The target is an antibiotic biosynthesis monooxygenase from Planococcaceae.

Target sequence: MKLYKWTGPHDQATQMKADQASAGTIQLQNEEEAVVLYEVEDETILQNAEVYEVLNAVGHIKDGGYAVFNNIPVTDEGRELFESRFQNRAGMVEKEPGFAAIRVLRPLQSDTYTILTLWKDEQSFKDWQESQAYGQAHAKRGTTEGIDKRPNIFPRPSFVTTYTK

Starting minibinder sequence: MRRRIEQSPEESQALFNLMEEIEQAEKRAAESGESEEELERLEALYLFLMVNFAAFFEFLQEEEERRQ

Structure prediction before any mutation:
Amino acid sequence: MKLYKWTGPHDQATQMKADQASAGTIQLQNEEEAVVLYEVEDETILQNAEVYEVLNAVGHIKDGGYAVFNNIPVTDEGRELFESRFQNRAGMVEKEPGFAAIRVLRPLQSDTYTILTLWKDEQSFKDWQESQAYGQAHAKRGTTEGIDKRPNIFPRPSFVTTYTK
Amino acid sequence: MRRRIEQSPEESQALFNLMEEIEQAEKRAAESGESEEELERLEALYLFLMVNFAAFFEFLQEEEERRQ
């Protein structure tokens, strides 16, 4: 399954969505830009869109009103290790209040992975984050202390982008 | 203009290594028969790190400021 992410000016997004009328299509925006997401089982060539292989998927992106993209550049050497850690855990978030969807996305033409989550609305996401804050502040007390001996697999800063339907 | 939240390569590597430590702790807890509560706590932390990977250190800084 492939996920296509078109990013562009707000005034072009409605036409882009209409041109890609499929069951998996959603339009979102923020102050700077709009995004149109769609998912297909068969490969389709779409110009001016980023293409991802979907490594793990839970929920339906159409149910989301607020999208959080965790954009994570990874070295070629680190790709297998990165995927092994992320691709099998996506289902755990399904239990959270206000959750709509999660996607673990492998870039096909860039070096930047995306962990995409969608929530009913921004408040649902913020409530979830805050509900976890106390527990996460104390989480290291029970874990094994480790010495970092691994090469860094992140070549550039990671960053978050967010959008609202 | 709103600044984009960015996390340095070194911070991302530290989080990635912490996620491995959690995986090893989960494995040990399962093998030793530790309580369901400890496994649930480790899984919740892992999920939080995965979903918030690129914003984790900013989140921690904001939480520290709230406690003051």
């Amino acid at each position: 399954m492939k996920l296509y992410k078109w990013t562009g000016p707000h005034d072009q997004a409605t036409q882009m969505k209409a041109d890609q009328a499929s069951a998996g299509t959603i339009q979102l925006q923020n102050e700077e830009e709009a995004v149109v997401l769609y998912e297909v089982e068969d490969e389709t060539i779409l110009q001016n869109a980023e293409v991802y292989e979907v490594l793990n998927a839970v929920g339906h992106i159409k149910d989301g009103g607020y999208a959080v993209f965790n954009n994570i550049p990874v070295t070629d050497e680190g790709r297998e290790l990165f995927e092994s850690r992320f691709q099998n855990r996506a289902g755990m978030v399904e239990k959270e209040p206000g959750f709509a969807a999660i996607r673990v996305l492998r870039p096909l033409q860039s070096d930047t992975y995306t962990i995409l989550t969608l929530w009913k609305d921004e408040q649902s996401f913020k409530d979830w984050q805050e509900s976890q804050a106390y527990g996460q502040a104390h989480a290291k007390r029970g874990t094994t202390e480790g010495i970092d001996k691994r090469p860094n697999i992140f070549p550039r800063p990671s960053f978050v982008t967010t959008y609202t339907k | 203009m709103r600044r984009r939240i960015e996390q340095s390569p070194e911070e991302s590597q530290a989080l990635f290594n912490l996620m491995e430590e959690i995986e090893q702790a989960e494995k040990r807890a399962a093998e030793s028969g530790e309580s369901e509560e400890e496994l649930e706590r480790l899984e919740a932390l892992y999920l939080f790190l995965m979903v918030n990977f690129a914003a984790f250190f900013e989140f921690l800084q904001e939480e520290e400021e709230r406690r003051q």

All structures and binding effects described here are computed predictions, not measurements.

## Round 1: Arg41 and Met50

The binder gets alanine in place of Arg41, which has no steady target contact, and phenylalanine in place of Met50, which rests on the target's Phe86, Arg89 and Ala90. What does a ring do here?

Predicted binding is about the same, so the starting design remains the running best. Phe50 additionally reaches the target's Ile102, Val104 and Ile115, suggesting that either hydrophobic side chain fits.

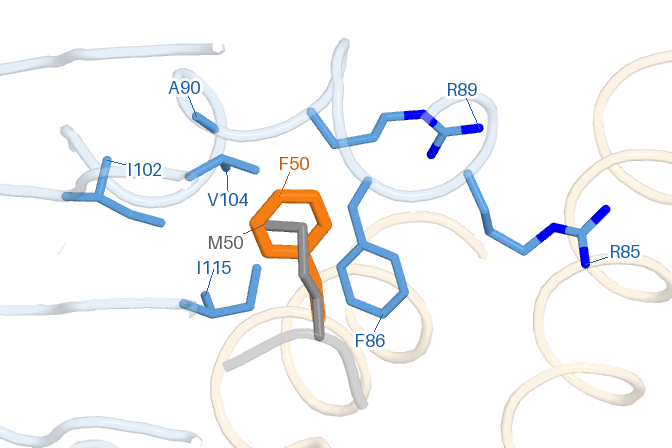
Phenylalanine in place of Met50 near target Phe86, Arg89 and Ile115, with the old side chain gray, the new one orange and target residues blue. The close-ups each come from a single predicted structure, whose polar contacts are dashed; the text counts only contacts that most of the models share.

## Round 2: Glu10 and Val51

Histidine goes in place of Glu10, which grazes the target's Asn152, and isoleucine in place of Val51, which lies against the target's Thr117 and Trp128 and hydrogen-bonds through its backbone to Asn70. Does one more carbon matter?

The variant is expected to bind about as well, and is set aside. His10 remains peripheral. Ile51 adds the target's Val93 and Ile102, but binder Leu47 loses target Trp128, so gains and losses may cancel.

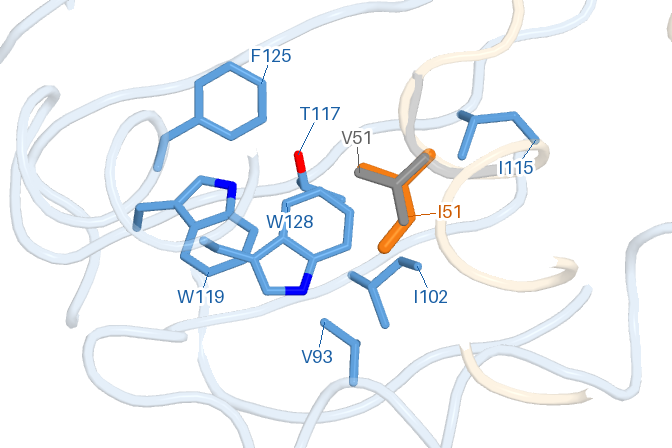
Isoleucine in place of Val51 among target Val93, Ile102, Thr117 and Trp128.

## Round 3: Arg28 and Leu45

This round puts methionine in place of Arg28, which has no lasting contact, and glutamate in place of Leu45, which touches the target's Gln136 and Ala139. How does a charge fare there?

No real change in binding is predicted, and the running best stands. Met28 finds no partner and Glu45 only skims the target, so Leu45's packing probably contributes little.

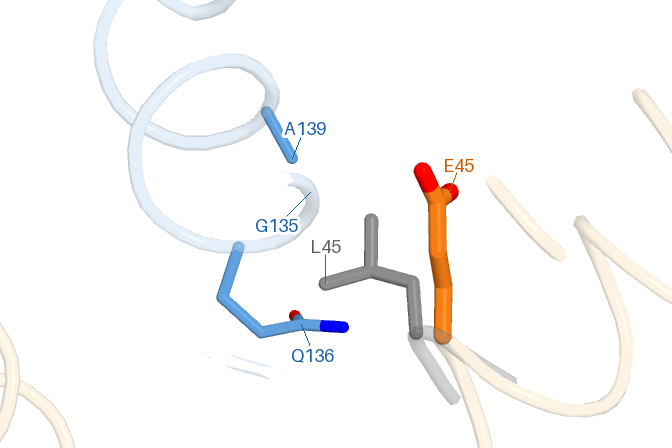
Glutamate in place of Leu45 beside target Gly135, Gln136 and Ala139.

## Round 4: Met50 and Ala54

Phenylalanine in place of Met50 returns, now with leucine in place of Ala54. This loop alanine sits against the target's Asn70, Ser158 and Phe159, its backbone bonded to Asn70. What follows from enlarging both?

The result is expected to be a much weaker binder and is dropped. Leu54 reaches the target's Val160, but both it and binder Phe53 lose their backbone hydrogen bonds to Asn70. Since Phe50 is tolerated in round 1, the likelier cause is leucine's bulk displacing the loop.

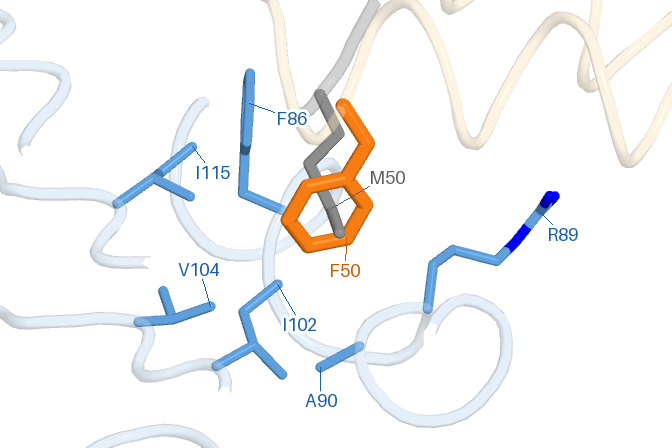
Phenylalanine in place of Met50 with target Phe86, Arg89, Val104 and Ile115.

## Round 5: Ala25 and Leu45

The mutations are leucine in place of Ala25, which has no steady contact, and valine in place of Leu45, the neighbor of target Gln136 and Ala139. Does side-chain length count here?

Modelled binding hardly moves, and neither mutation is kept. Neither new residue holds a target contact, further evidence that Leu45 is dispensable.

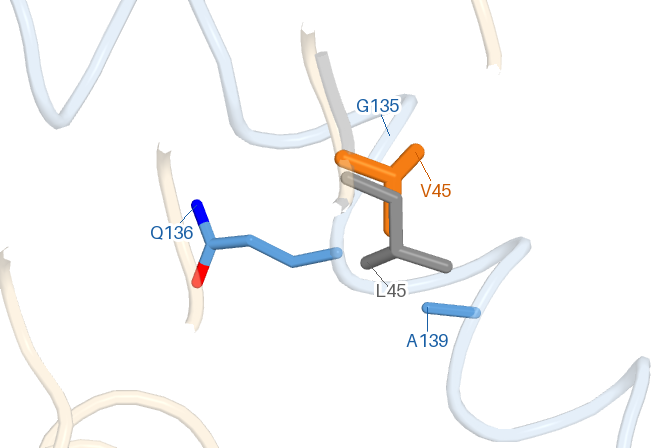
Valine in place of Leu45 near target Gln136 and Ala139.

## Round 6: Glu43 and Ala44

The binder's second helix takes aspartate in place of Glu43, which leans on the target's Met92, and serine in place of Ala44, which brushes the target's Gln132 and Gln136. Will these modest changes register?

Expected binding stays level, leaving the running best unchanged. Both residues keep their predecessors' contacts, and serine's hydroxyl gains no hydrogen bond to the target, which may explain the indifference.

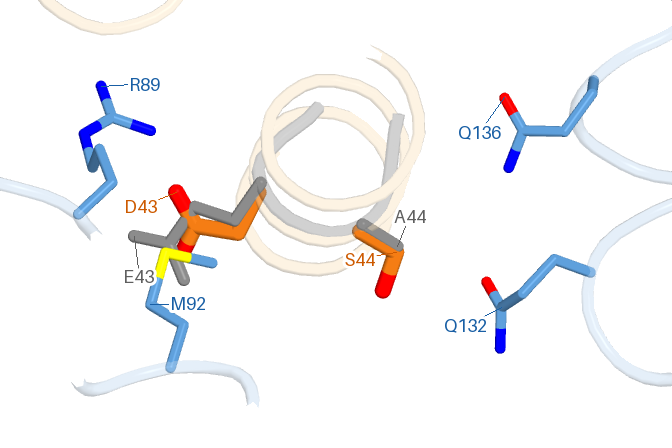
Aspartate in place of Glu43 and serine in place of Ala44, with target Met92, Gln132 and Gln136.

## Round 7: Glu10 and Leu18

Leucine comes in place of Glu10, at the fringe of target Asn152, and glutamate in place of Leu18, which has no steady contact. What comes of relocating a charge along the first helix?

The prediction is for similar binding, so the pair is left behind. Leu10 still only grazes Asn152. Glu18 touches the target's Lys140 without forming a salt bridge, apparently too little to matter.

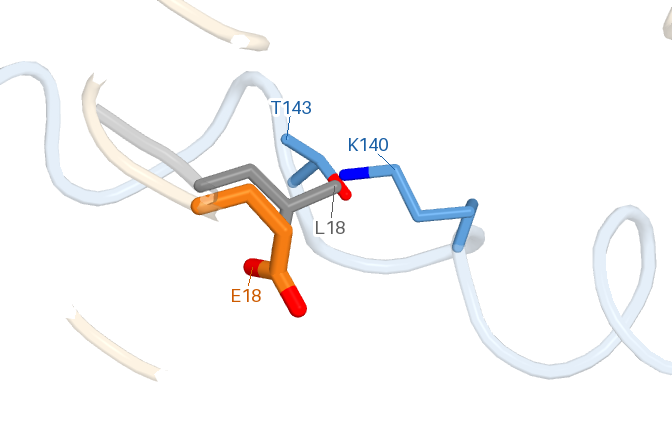
Glutamate in place of Leu18 near target Lys140 and Thr143.

## Round 8: Tyr46 and Phe59

Here phenylalanine goes in place of Tyr46, which hydrogen-bonds to the backbone of target Arg85 and lies against Arg89. Valine goes in place of Phe59, which covers the target's Gln129 and Ala133. What happens when both are trimmed?

This design is expected to be a stronger binder and becomes the running best. Phe46 gives up the hydrogen bond but nestles against the target's Arg85, Arg89 and Met92, while Val59 retains Gln129. Binder Glu23 also gains a salt bridge to Arg89. A plain ring may suit the hydrocarbon stretches of those side chains, though neither mutation is tested alone.

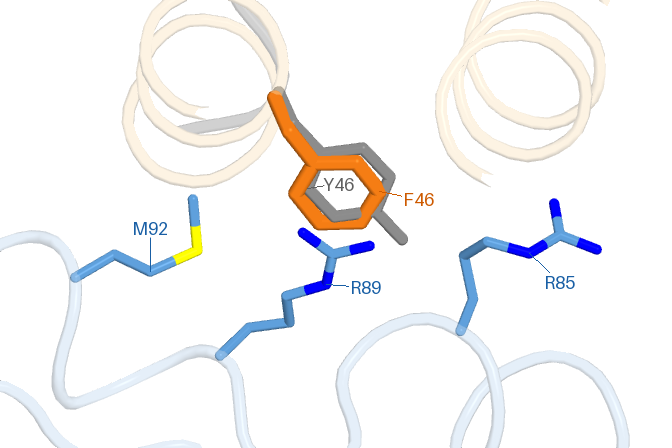
Phenylalanine in place of Tyr46 against target Arg85, Arg89 and Met92.

## Round 9: Arg41 and Phe53

Next come tyrosine in place of Arg41, now just brushing the target's Gln136, and glutamine in place of Phe53, which rests on the target's Ile72 and Phe154 and bonds through its backbone to Asn70. How does the interface respond?

A much weaker binder is expected, with no reliable bound arrangement, and the variant is discarded. New contacts cannot be read. Putting a polar amide in a hydrophobic pocket is the plausible cause, although Tyr41 may contribute.

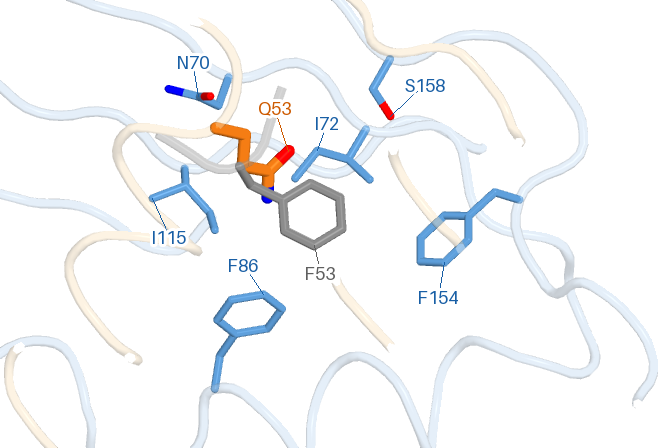
Glutamine in place of Phe53, overlaid on the earlier design's pose, with target Asn70, Ile72, Phe86 and Phe154.

## Round 10: Phe16 and Ala54

Tyrosine goes in place of Phe16, which is surrounded by the target's Leu81, Phe82, Arg85, Ile153 and Phe154. Methionine goes in place of Ala54, beside target Asn70. What do a hydroxyl and a flexible chain bring?

Predicted binding is far weaker, and both are rejected. Tyr16 hydrogen-bonds to Leu81's backbone but loses Ile153. As in round 4, enlarging residue 54 coincides with it and binder Phe53 losing their bonds to Asn70. Crowding of the loop is again a likely cause, leaving tyrosine's share uncertain.

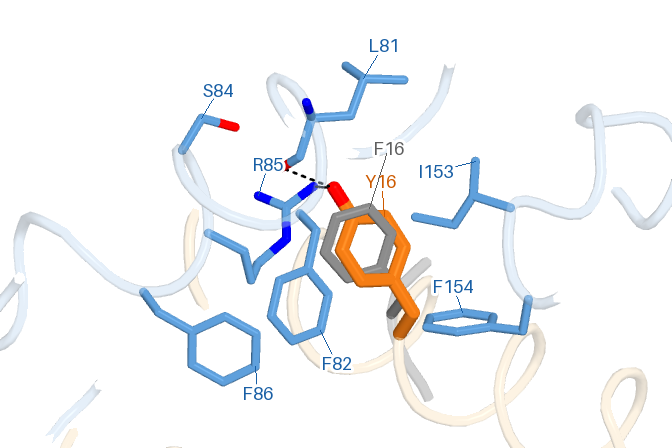
Tyrosine in place of Phe16 among target Leu81, Phe82, Arg85 and Phe154.

## Round 11: Phe48 and Glu64

The binder receives leucine in place of Phe48, which lies along the target's Gln132, Ala133 and Gln136, and tryptophan in place of Glu64, which forms a salt bridge with the target's Lys140. Is this a fair exchange?

The variant is expected to be a far weaker binder, and its placement on the target is uncertain, so the running best holds. Losing the broad ring, losing the charge pair or adding tryptophan's bulk could each be responsible.

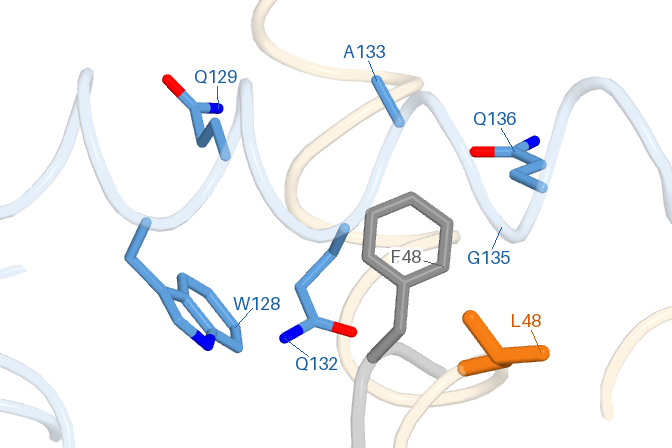
Leucine in place of Phe48, shown with target Trp128, Gln132, Ala133 and Gln136.

## Round 12: Ser12 and Glu26

Asparagine goes in place of Ser12, which touches the target's Phe154 and hydrogen-bonds to Ser158. Methionine goes in place of Glu26, salt-bridged to the target's Arg89. What is the net effect?

A stronger binder is expected, and both mutations enter the running best. Asn12 keeps serine's partners, Met26 barely reaches Arg89, and binder Phe56 gains contact with target Thr143. These contacts do not clearly explain the gain or assign it to either mutation.

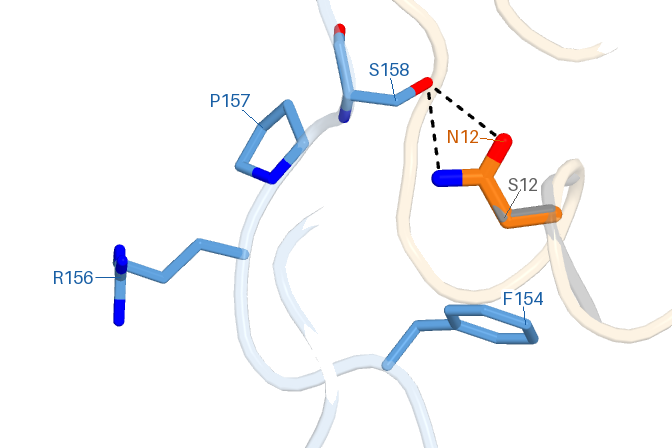
Asparagine in place of Ser12 beside target Phe154 and Ser158.

## Round 13: Val51 and Ala55

Isoleucine in place of Val51, against target Thr117 and Trp128, is paired with phenylalanine in place of Ala55, which skims the target's Asn70 and Val160. How does the added volume sit?

This pair is expected to make a weaker binder and is not retained. Ile51 adds the target's Val93 and Trp119, and Phe55 meets Val68, Phe125 and Val160, but binder Ala54 loses target Phe159. Given isoleucine's neutral showing in round 2, the ring probably disturbs the loop.

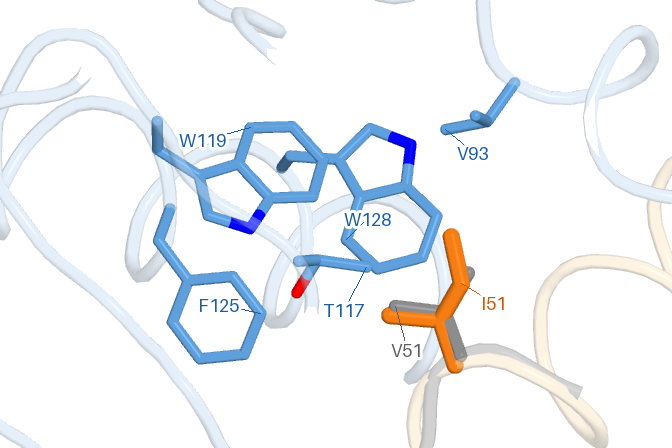
Isoleucine in place of Val51 with target Val93, Thr117, Trp119 and Trp128.

## Round 14: Ala30 and Val51

Isoleucine again stands in place of Val51, by target Thr117 and Trp128, with arginine in place of Ala30, which has no steady contact. Does the different companion matter?

Expected binding matches the running best, which stays. Arg30 finds no partner, while Ile51 adds the target's Val93 to no evident benefit. This supports Phe55 as the liability in round 13.

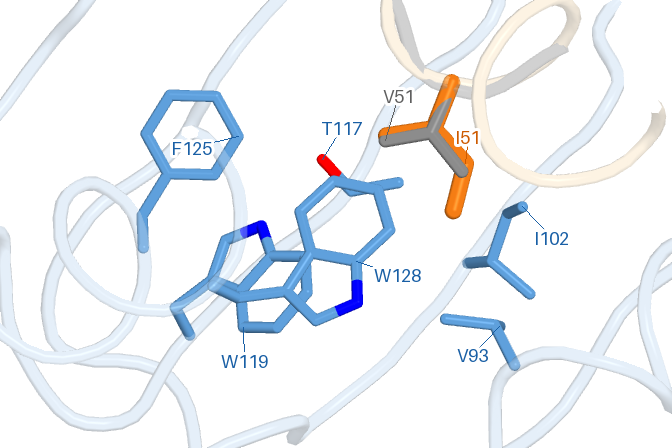
Isoleucine in place of Val51 near target Val93, Thr117 and Trp128.

## Round 15: Arg2 and Val59

This round tries leucine in place of Arg2, which grazes the target's Glu31 and Glu32, and glutamine in place of Val59, which rests on the target's Gln129. How do these polarity swaps fare?

The design is expected to be a weaker binder and is passed over. Leu2 lies against both glutamates but offers no complementary charge. Gln59 scarcely meets Gln129, and binder Phe56 loses target Lys140 and Thr143. Lost charge attraction or a loosened third helix could account for the decline.

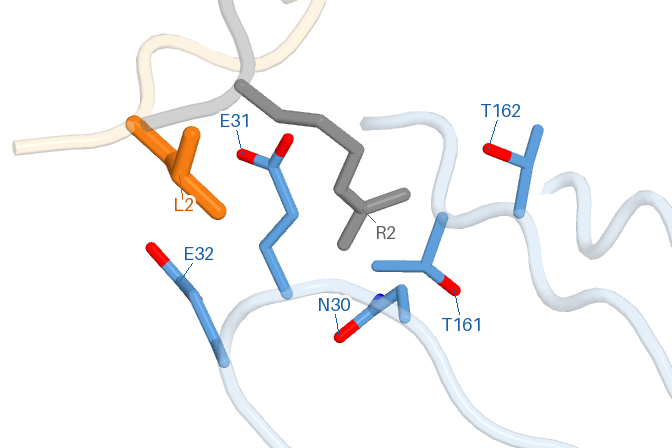
Leucine in place of Arg2 beside target Glu31 and Glu32.

## Round 16: Ala25 and Val51

Glutamate goes in place of Ala25, which lacks a steady contact, alongside isoleucine in place of Val51, next to target Thr117 and Trp128. What does an extra charge do?

Binding is predicted to be essentially unchanged, and neither mutation is adopted. Glu25 forms a salt bridge with the target's Arg141 and Ile51 adds Val93 and Ile102, but binder Leu47 loses target Trp128, perhaps offsetting both.

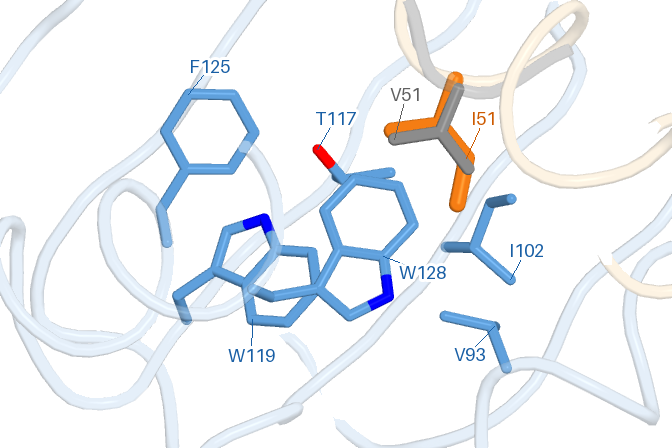
Isoleucine in place of Val51 surrounded by target Val93, Ile102, Thr117 and Trp128.

## The overall best design

The design from round 12 is the overall best, with a confidently modelled interface and stronger expected binding than the start. It carries asparagine in place of Ser12, methionine in place of Glu26, phenylalanine in place of Tyr46 and valine in place of Phe59.

Final sequence: MRRRIEQSPEENQALFNLMEEIEQAMKRAAESGESEEELERLEALFLFLMVNFAAFFEVLQEEEERRQ

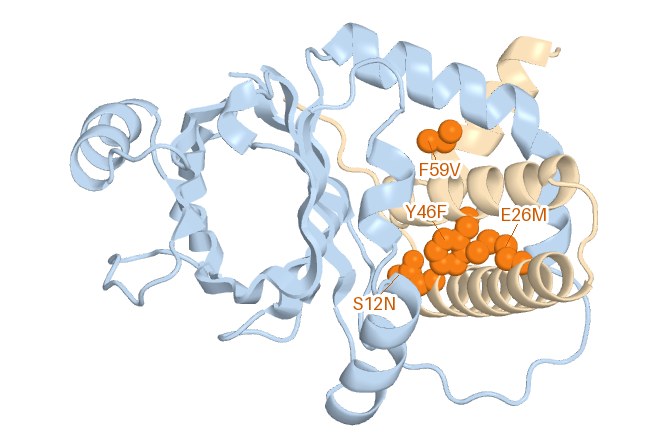
The final complex, with the target pale blue, the binder pale orange and the side chains that differ from the start as orange spheres.

## What this target wants

The predictions favor a hydrophobic center held by backbone hydrogen bonds. Binder Phe16 and Phe53 cover the patch around target Phe86 and Phe154, Phe48 lies along target Gln132 to Gln136, and Leu47 and Val51 meet target Trp128. Binder residues 51, 53 and 54 bond through their backbones to target Asn70, while Ile5 and Gln7 pair with the backbones of target Val160 and Ser158. Around this center, binder Glu20 and Glu23 face target arginines.

The favored combinations are a plain aromatic ring at binder position 46 with valine at 59, and a hydrogen-bonding asparagine at 12 with methionine at 26. Position 50 accepts methionine or phenylalanine, 51 accepts valine or isoleucine, and peripheral positions such as 10, 25 and 45 tolerate varied chemistry.

The predictions argue most consistently against bulk at binder position 54, and probably at 55. Less conclusively, they discourage replacing the phenylalanines at 16, 48 and 53, removing the charges at 2 and 64, or making 59 polar. Extra contacts alone bring no dependable predicted gain, especially when they cost the loop its hold on the target's Asn70.